# Nanobody replacements against a Terrabacteria group response regulator

The target, a response regulator or one domain of it: MPRILIADDSPAIRLLVKRHLQTDGHEVVEAADGPEALELGRNESFDLAILDQLMPGLKGIDVLQTWRSEGRDFPVVLLSGVDDHHAVVNSLSEGAADYIRKPFSPTELKARIDRILVTPA

The starting nanobody, numbered sequentially like the target: QVQLVESGGGLVRTGGSLRLSCAASGSTSNNLYFKWYRQAPGLQREWIATISPKGKPFYASSVEGRFTGSRENEETVYLYLNNLEPEDTAVYYCEVFVKDTKREYWGQGTQVTVSS

Co-folded model of the target and the binder:
């Protein structure tokens, strides 16, 4: 059963994502800001993390890079809003498994996650 | 509009210490995350520390154990740089993220130079 981290400071986005993933039998862990996400990935194992790029305290790309520098290699999907689009465009070259623009549909998100979970790196 | 002033940079010998400060003005929010970045010539800007609104610090692995962040008050934070090495030479930037507006503001940077 995949264990997935969702990090976003919007409770509505976290609930939306959590509901769709739990329907598929995934275990979902939530973080409300960048530092909480960072600490969770330092202390726990995940099959995938979904990180908002513009989180309080630490950007999603910085969380990703820190995890990689510490030997954490589970796949990461970054969520990008309109205001940070250029900053995230190169995130795939920085080690993200995918990048998804907000607003996104739950169906689109699920399809991208399923591809990553079926095709391990 | 939030404005940031960093200070405390300078020249120090290997093994020395400095205290950087970052003071924010113009914010009406209690939800300020202070972040420290550094950028050496020719390299990308590197995140090194975050200090949460409640004052809890978080560090990049490259500086953990040597750098200490603390919060003086709602608008001012410090970064203590200890056991400095030549590779710590960089311009150190303060960034403030305002949780309520999701806006970020950057300071002008303060130079830290560590000599052999």
């Amino acid at each position: 059963m995949p264990r997935i981290l969702i990090a976003d400071d919007s409770p509505a986005i976290r609930l939306l994502v959590k509901r769709h993933l739990q329907t598929d039998g995934h275990e979902v862990v939530e973080a409300a800001d960048g530092p909480e996400a960072l600490e969770l990935g330092r202390n726990e194992s995940f099959d995938l993390a979904i990180l908002d790029q513009l989180m309080p305290g630490l950007k999603g790309i910085d969380v990703l890079q820190t995890w990689r520098s510490e030997g954490r290699d589970f796949p990461v999907v970054l969520l990008s809003g309109v205001d940070d689009h250029h900053a995230v465009v190169n995130s795939l070259s920085e080690g993200a498994a995918d990048y998804i623009r907000k607003p996104f549909s739950p169906t689109e998100l699920k399809a991208r996650i399923d591809r990553i979970l079926v095709t391990p790196a | 509009q939030v404005q940031l002033v960093e200070s405390g940079g300078g020249l120090v010998r290997t093994g020395g210490s400095l205290r950087l400060s970052c003071a924010a003005s113009g914010s009406t929010s209690n939800n300020l995350y202070f972040k420290w970045y550094r950028q050496a010539p020719g390299l990308q800007r590197e995140w090194i520390a975050t200090i949460s609104p409640k004052g809890k610090p978080f560090y990049a692995s490259s500086v953990e154990g040597r750098f200490t962040g603390s919060r003086e008050n709602e608008e001012t934070v410090y970064l203590y740089l200890n056991n400095l090495e030549p590779e710590d030479t960089a311009v150190y930037y303060c960034e403030v993220f305002v949780k309520d507006t999701k806006r970020e503001y950057w300071g002008q940077g303060t130079q830290v130079t560590v000599s052999s």

All structures and effects of sequence changes here are computed predictions, not measurements.

## Phe58 to Pro

The starting binder, our first baseline, has no reliable docked position, so Phe58 in its CDR2 loop has no known partner. Is predicted binding diminished with Phe58 to Pro?

Yes, diminished. Proline removes an aromatic ring and constrains the backbone, but the candidate also docks uncertainly, leaving the cause open.

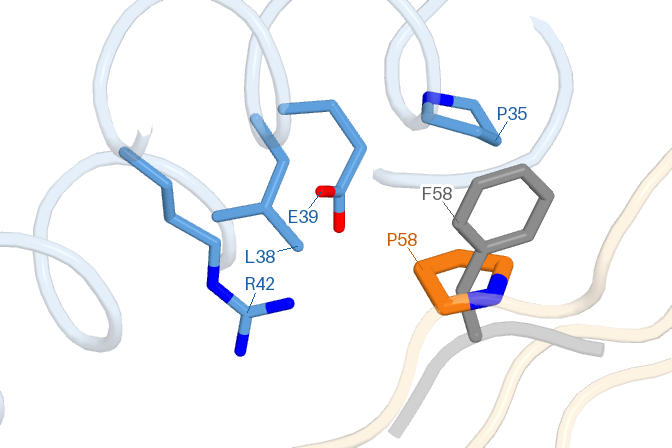
Phe58 to Pro near target Pro35, Leu38, Glu39 and Arg42, with the old side chain gray, the new one orange and target residues blue. Each close-up shows one of several predicted models, with close polar atoms joined by dashes; a bond that most other predictions lack is treated as absent in the text.

## Glu95 to Trp and Lys102 to Asn

Neither of these binder CDR3 residues has established contacts. If the binder carried Glu95 to Trp and Lys102 to Asn, would its modelled binding get stronger?

No, it would weaken instead. Two charges disappear, and no dependable interface emerges.

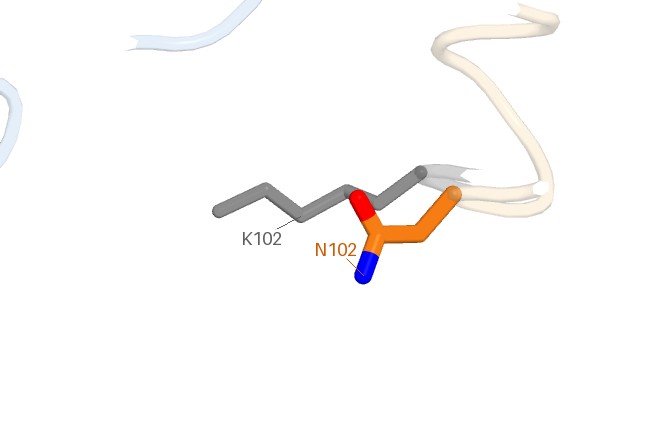
Lys102 to Asn, with no target residue close enough to draw.

## Lys35 to Phe and Phe97 to Leu

The binder's Lys35 in CDR1 and Phe97 in CDR3 also lack known partners. Could Lys35 to Phe with Phe97 to Leu boost predicted affinity?

No, it likely reduces binding. Adding a ring in one loop and removing one from another leaves the placement unresolved.

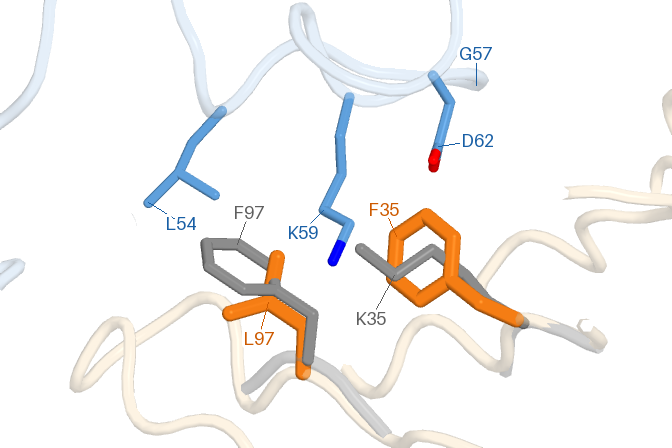
Lys35 to Phe and Phe97 to Leu near target Leu54, Gly57, Lys59 and Asp62.

## Tyr59 to Phe and Phe97 to Leu

Like Phe97, the binder's Tyr59 in CDR2 has no assigned contact. Should Tyr59 to Phe with Phe97 to Leu be avoided?

Yes, predicted binding drops, and docking stays uncertain. Leu97 appears in both this candidate and the previous one, but never alone.

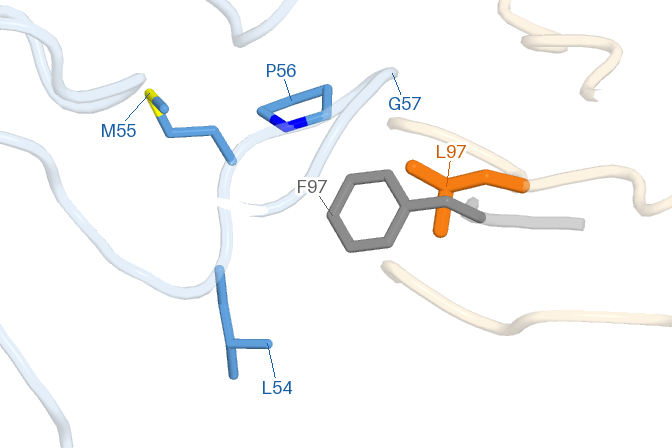
Phe97 to Leu near target Leu54, Met55, Pro56 and Gly57.

## Tyr33 to Val

What the binder's Tyr33 in CDR1 touches is unknown so far. Would the Tyr33 to Val candidate bind better or worse than the baseline?

Worse, by prediction. Valine lacks tyrosine's reach and hydroxyl, though there are no trustworthy contacts to show whether that matters.

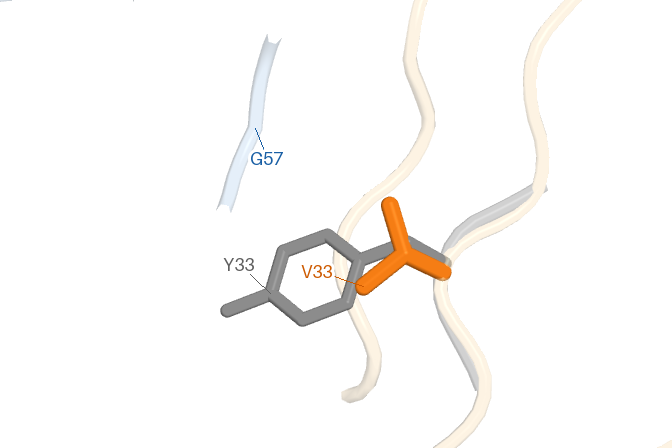
Tyr33 to Val near target Gly57.

## Tyr33 to Thr and Phe58 to Met

Both binder rings lack defined partners. Is computed binding diminished with Tyr33 to Thr and Phe58 to Met?

Yes, diminished. Threonine keeps a hydroxyl and methionine stays hydrophobic, yet no convincing complex forms.

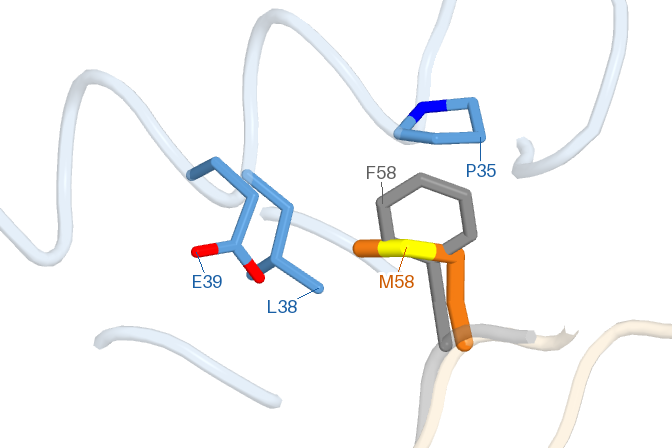
Phe58 to Met near target Pro35, Leu38 and Glu39.

## Tyr33 to Lys and Tyr59 to Gly

Neither binder tyrosine has a settled contact. With Tyr33 to Lys and Tyr59 to Gly, would predicted binding get stronger?

No, it would weaken. The added charge and looser backbone come with no clear docking site, so the cause is unknown.

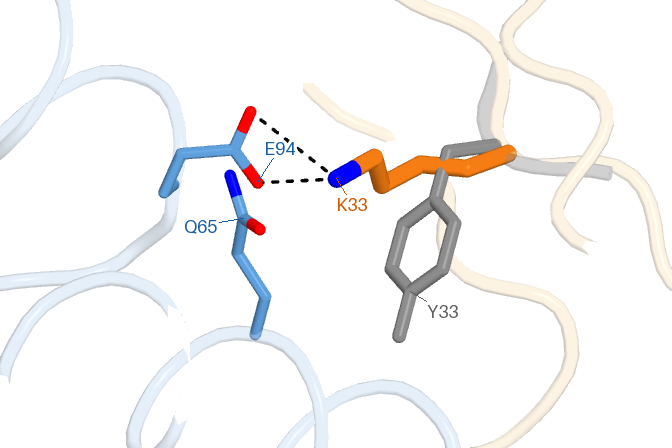
Tyr33 to Lys near target Gln65 and Glu94.

## Tyr33 to Phe and Phe97 to Ile

These CDR1 and CDR3 rings still have no identifiable partners. Could Tyr33 to Phe with Phe97 to Ile boost modelled affinity?

No, it likely reduces binding. One position loses a hydroxyl and the other its ring, and the uncertain docking cannot tell their effects apart.

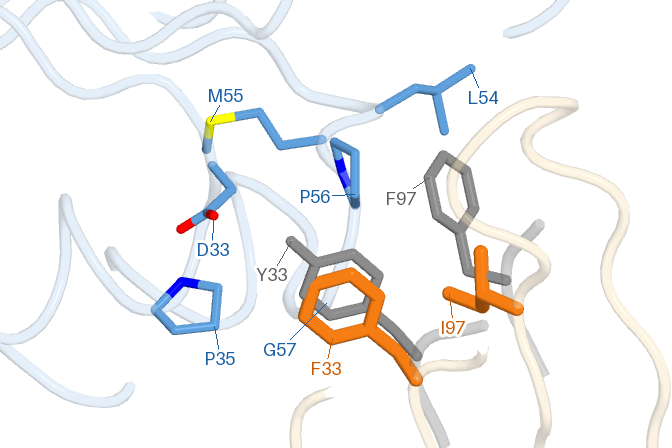
Tyr33 to Phe and Phe97 to Ile near target Asp33, Pro35 and Leu54 through Gly57.

## Tyr33 to Phe and Tyr59 to Ala

The baseline places neither tyrosine reliably against the target. Should Tyr33 to Phe with Tyr59 to Ala be avoided?

Yes, computed binding drops, again without a credible interface. Every Tyr33 replacement so far has lost ground, though only valine was tried alone.

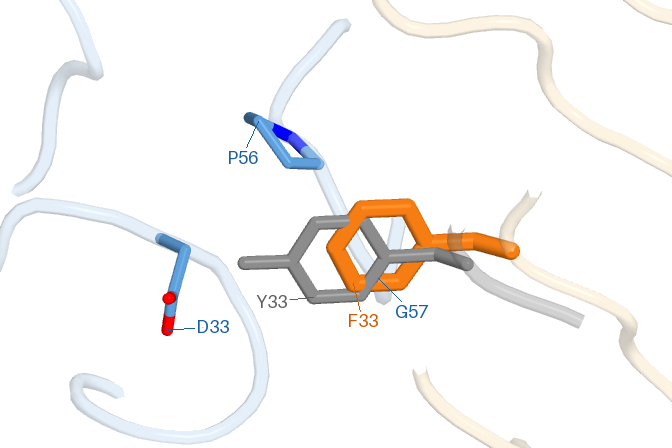
Tyr33 to Phe near target Asp33, Pro56 and Gly57.

## Thr50 to Ile and Lys102 to Arg

The binder's Thr50 in CDR2 and Lys102 in CDR3 have no established contacts. Would Thr50 to Ile with Lys102 to Arg bind better or worse than the baseline?

Far better, by prediction, and this candidate becomes the baseline. A defined interface appears. Ile50 nestles against the target's helical Pro35 and loop residues Gly57 and Leu58. Arg102 forms a salt bridge with target Asp9 and a hydrogen bond to the backbone of target Leu54.

Isoleucine plausibly suits that nonpolar patch better than threonine, while arginine's broad charged tip can engage several oxygens at once. Neither can be credited separately.

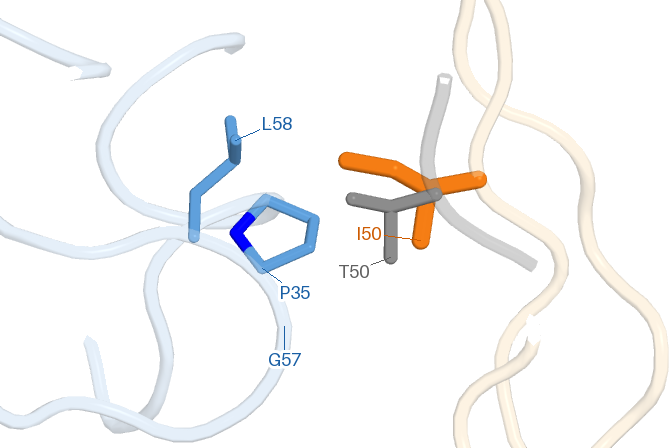
Thr50 to Ile near target Pro35, Gly57 and Leu58.

## Ile50 to Met and Phe97 to Trp

Binder Ile50 covers target Pro35, Gly57 and Leu58, while Phe97 rests on target Pro56. Is predicted binding diminished with Ile50 to Met and Phe97 to Trp?

Yes, greatly. Both new residues keep the same partners, but binder Tyr33 loses its hydrogen bond and packing with target Asp33, while binder Tyr37 gains a hydrogen bond to target Asp62. The longer or bulkier side chains may shift the binder out of its best fit.

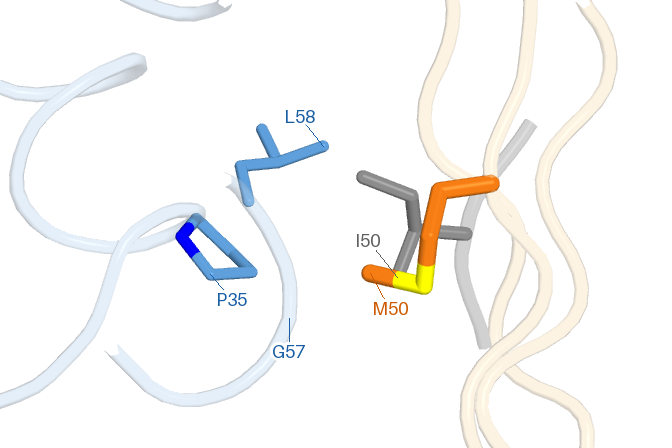
Ile50 to Met near target Pro35, Gly57 and Leu58.

## Lys35 to Gln and Phe97 to Tyr

Binder Lys35 donates a hydrogen bond to the backbone of target Gly57, and Phe97 lies against target Pro56. With Lys35 to Gln and Phe97 to Tyr, would modelled binding get stronger?

No, it would weaken sharply, and the binder no longer docks reliably. Tyrosine's hydroxyl may be unwelcome at a nonpolar contact, although glutamine could also be responsible.

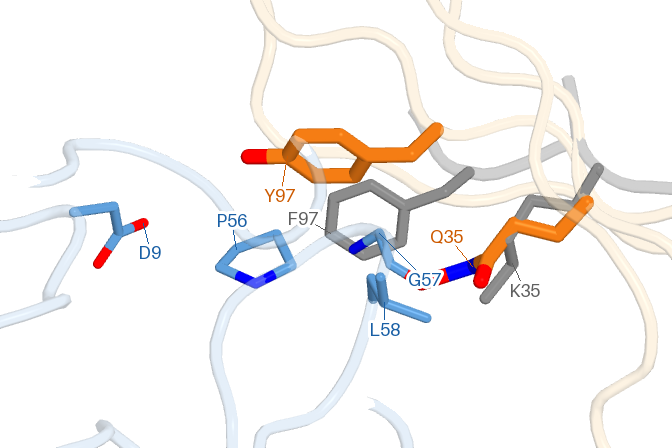
Lys35 to Gln and Phe97 to Tyr near target Asp9, Pro56, Gly57 and Leu58.

## Lys35 to Gly

The baseline retains the hydrogen bond from its Lys35 to target Gly57. Could Lys35 to Gly boost predicted affinity?

Yes, it likely boosts binding, and the replacement joins the baseline. Gly35 makes no lasting contact, but binder Phe97 now also reaches target Leu54. Removing the long, charged side chain may let the neighboring ring settle against the target's loop, outweighing the lost hydrogen bond.

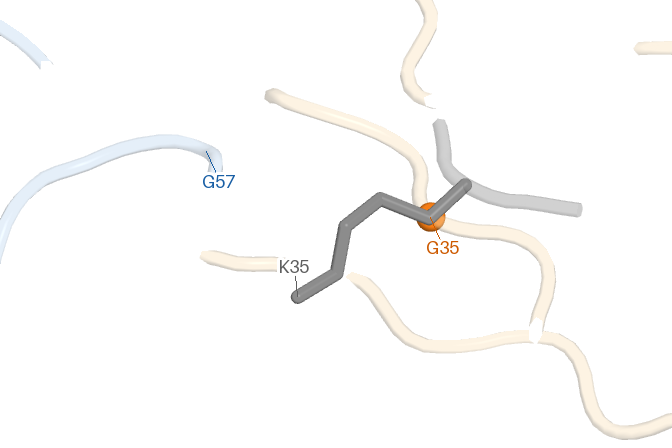
Lys35 to Gly near target Gly57.

## Phe58 to Asp and Phe97 to Val

Binder Phe58 leans on the target helix at Pro35 and Glu39, and Phe97 covers target Leu54 and Pro56. Should Phe58 to Asp with Phe97 to Val be avoided?

Yes, predicted binding drops steeply, and the binder docks differently. Asp58 forms a hydrogen bond with target His20 and touches Thr23, while Val97 meets target Thr107, Glu108 and Ala111. Losing both rings, and putting an acid near target Glu39, probably undermines the original site.

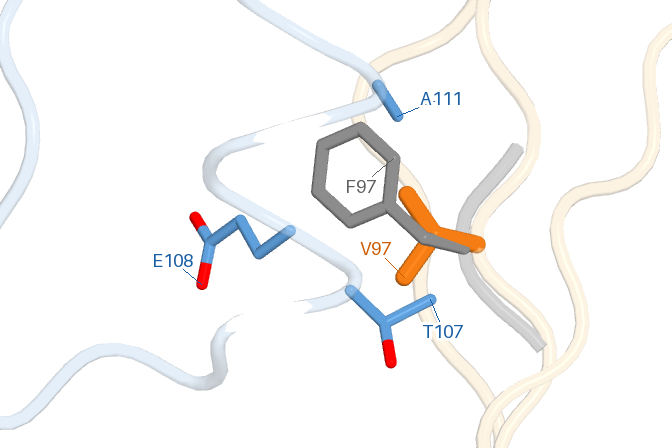
Phe97 to Val near target Thr107, Glu108 and Ala111.

## Tyr33 to Asn and Phe97 to Tyr

Binder Tyr33 makes a hydrogen bond to target Asp33 and lies across Asp33, Pro56 and Gly57. Phe97 touches target Leu54 and Pro56. Would Tyr33 to Asn with Phe97 to Tyr bind better or worse than the baseline?

Far worse, by prediction, with no dependable placement left. Asparagine probably cannot match tyrosine's reach or flat surface. Tyr97 has now accompanied loss of docking twice, which makes it suspect without isolating it.

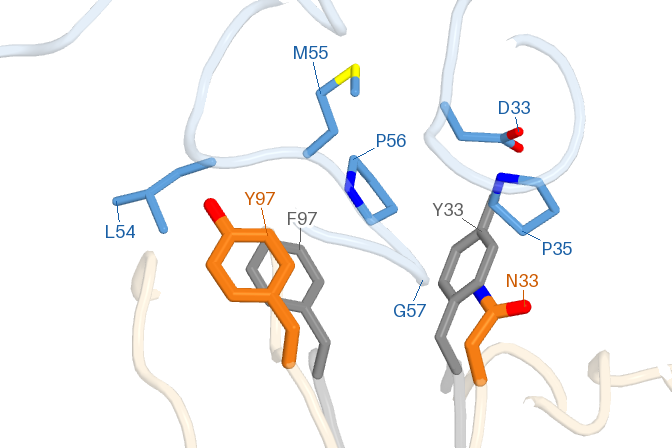
Tyr33 to Asn and Phe97 to Tyr near target Asp33, Pro35 and Leu54 through Gly57.

## Ser52 to Lys and Pro57 to Thr

The binder's Ser52 and Pro57, both in CDR2, make no consistent target contact. Is computed binding diminished with Ser52 to Lys and Pro57 to Thr?

No, it is enhanced, and both replacements enter the baseline. Lys52 forms salt bridges with target Asp33 and Glu36, acids that serine does not engage. That is the likelier explanation, though Thr57, itself without a stable contact, could help by changing the loop's shape.

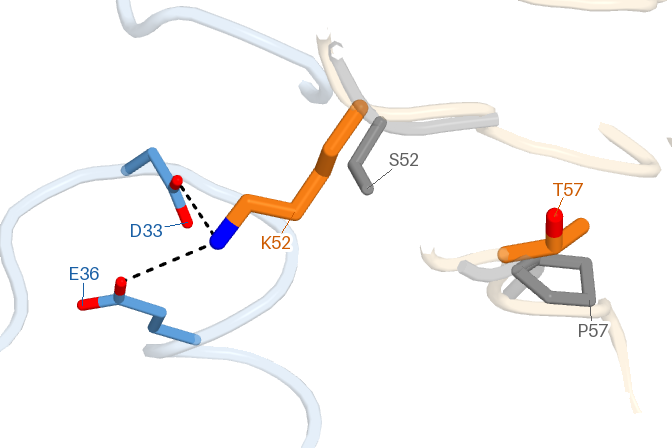
Ser52 to Lys and Pro57 to Thr, shown with target Asp33 and Glu36.

## Arg102 to Leu and Glu104 to Ser

In CDR3, binder Arg102 forms salt bridges with target Asp9 and Asp52 and a hydrogen bond to the Leu54 backbone, despite sitting near the target's own positive Lys102. Binder Glu104 pairs with target Lys59. With Arg102 to Leu and Glu104 to Ser, would predicted binding get stronger?

No, it would weaken. Leu102 only grazes Asp9, and Ser104 holds no contact. The lost charge pairs apparently outweigh any relief from repulsion.

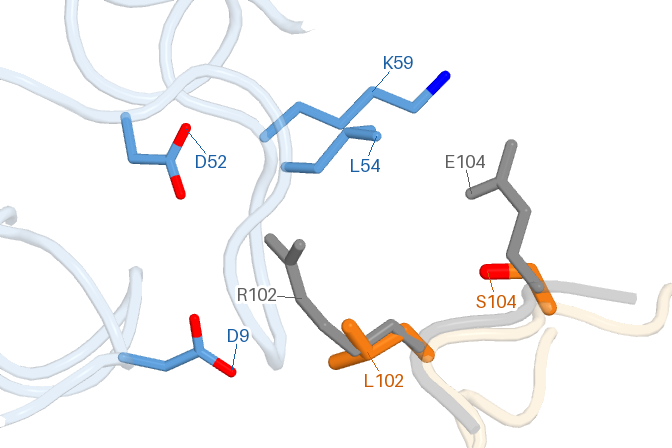
Arg102 to Leu and Glu104 to Ser near target Asp9, Asp52, Leu54 and Lys59.

## What this target wants from a binder

The best design carries Lys35 to Gly, Thr50 to Ile, Ser52 to Lys, Pro57 to Thr and Lys102 to Arg. It has a confidently modelled interface and is predicted to bind far better than the start.

Its sequence: QVQLVESGGGLVRTGGSLRLSCAASGSTSNNLYFGWYRQAPGLQREWIAIIKPKGKTFYASSVEGRFTGSRENEETVYLYLNNLEPEDTAVYYCEVFVKDTRREYWGQGTQVTVSS

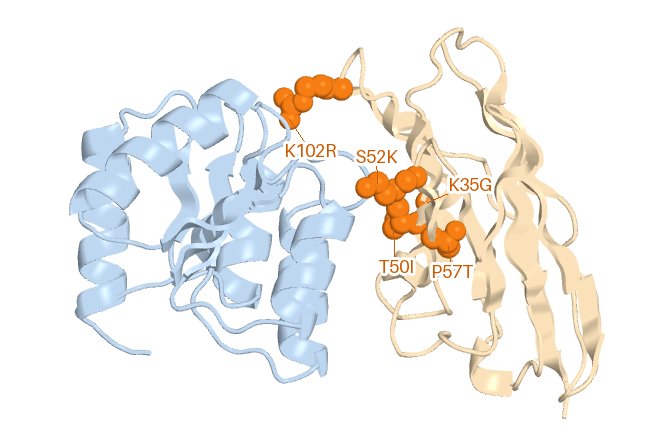
The whole final complex, with the target pale blue, the binder pale orange and side chains that differ from the start as orange spheres.

The predictions favor a hydrophobic center over the target's Leu54 to Leu58 loop and neighboring helix. Binder Phe97 covers Leu54, Met55 and Pro56, Ile50 meets Pro35, Gly57 and Leu58, and Phe58 rests on Pro35 and Glu39. Binder Tyr33 combines ring packing with a hydrogen bond to target Asp33, while glycine at binder position 35 seems to leave useful room.

Around this center, they favor complementary charges: binder Arg102 for target Asp9 and Asp52, Lys52 for Asp33 and Glu36, and Glu104 for Lys59. Contacts from binder Trp47 to target Leu38, Leu58 and Thr66, from Ser61 to Glu70, and from the Tyr59 backbone to Arg42 complete the interface, though their importance is untested.

The predictions discourage replacing the binder's rings at 33, 58 and 97, even with other aromatics at 33 or 97, or stripping the charges from 102 and 104. Most of that evidence comes from paired replacements, so each position's share remains uncertain.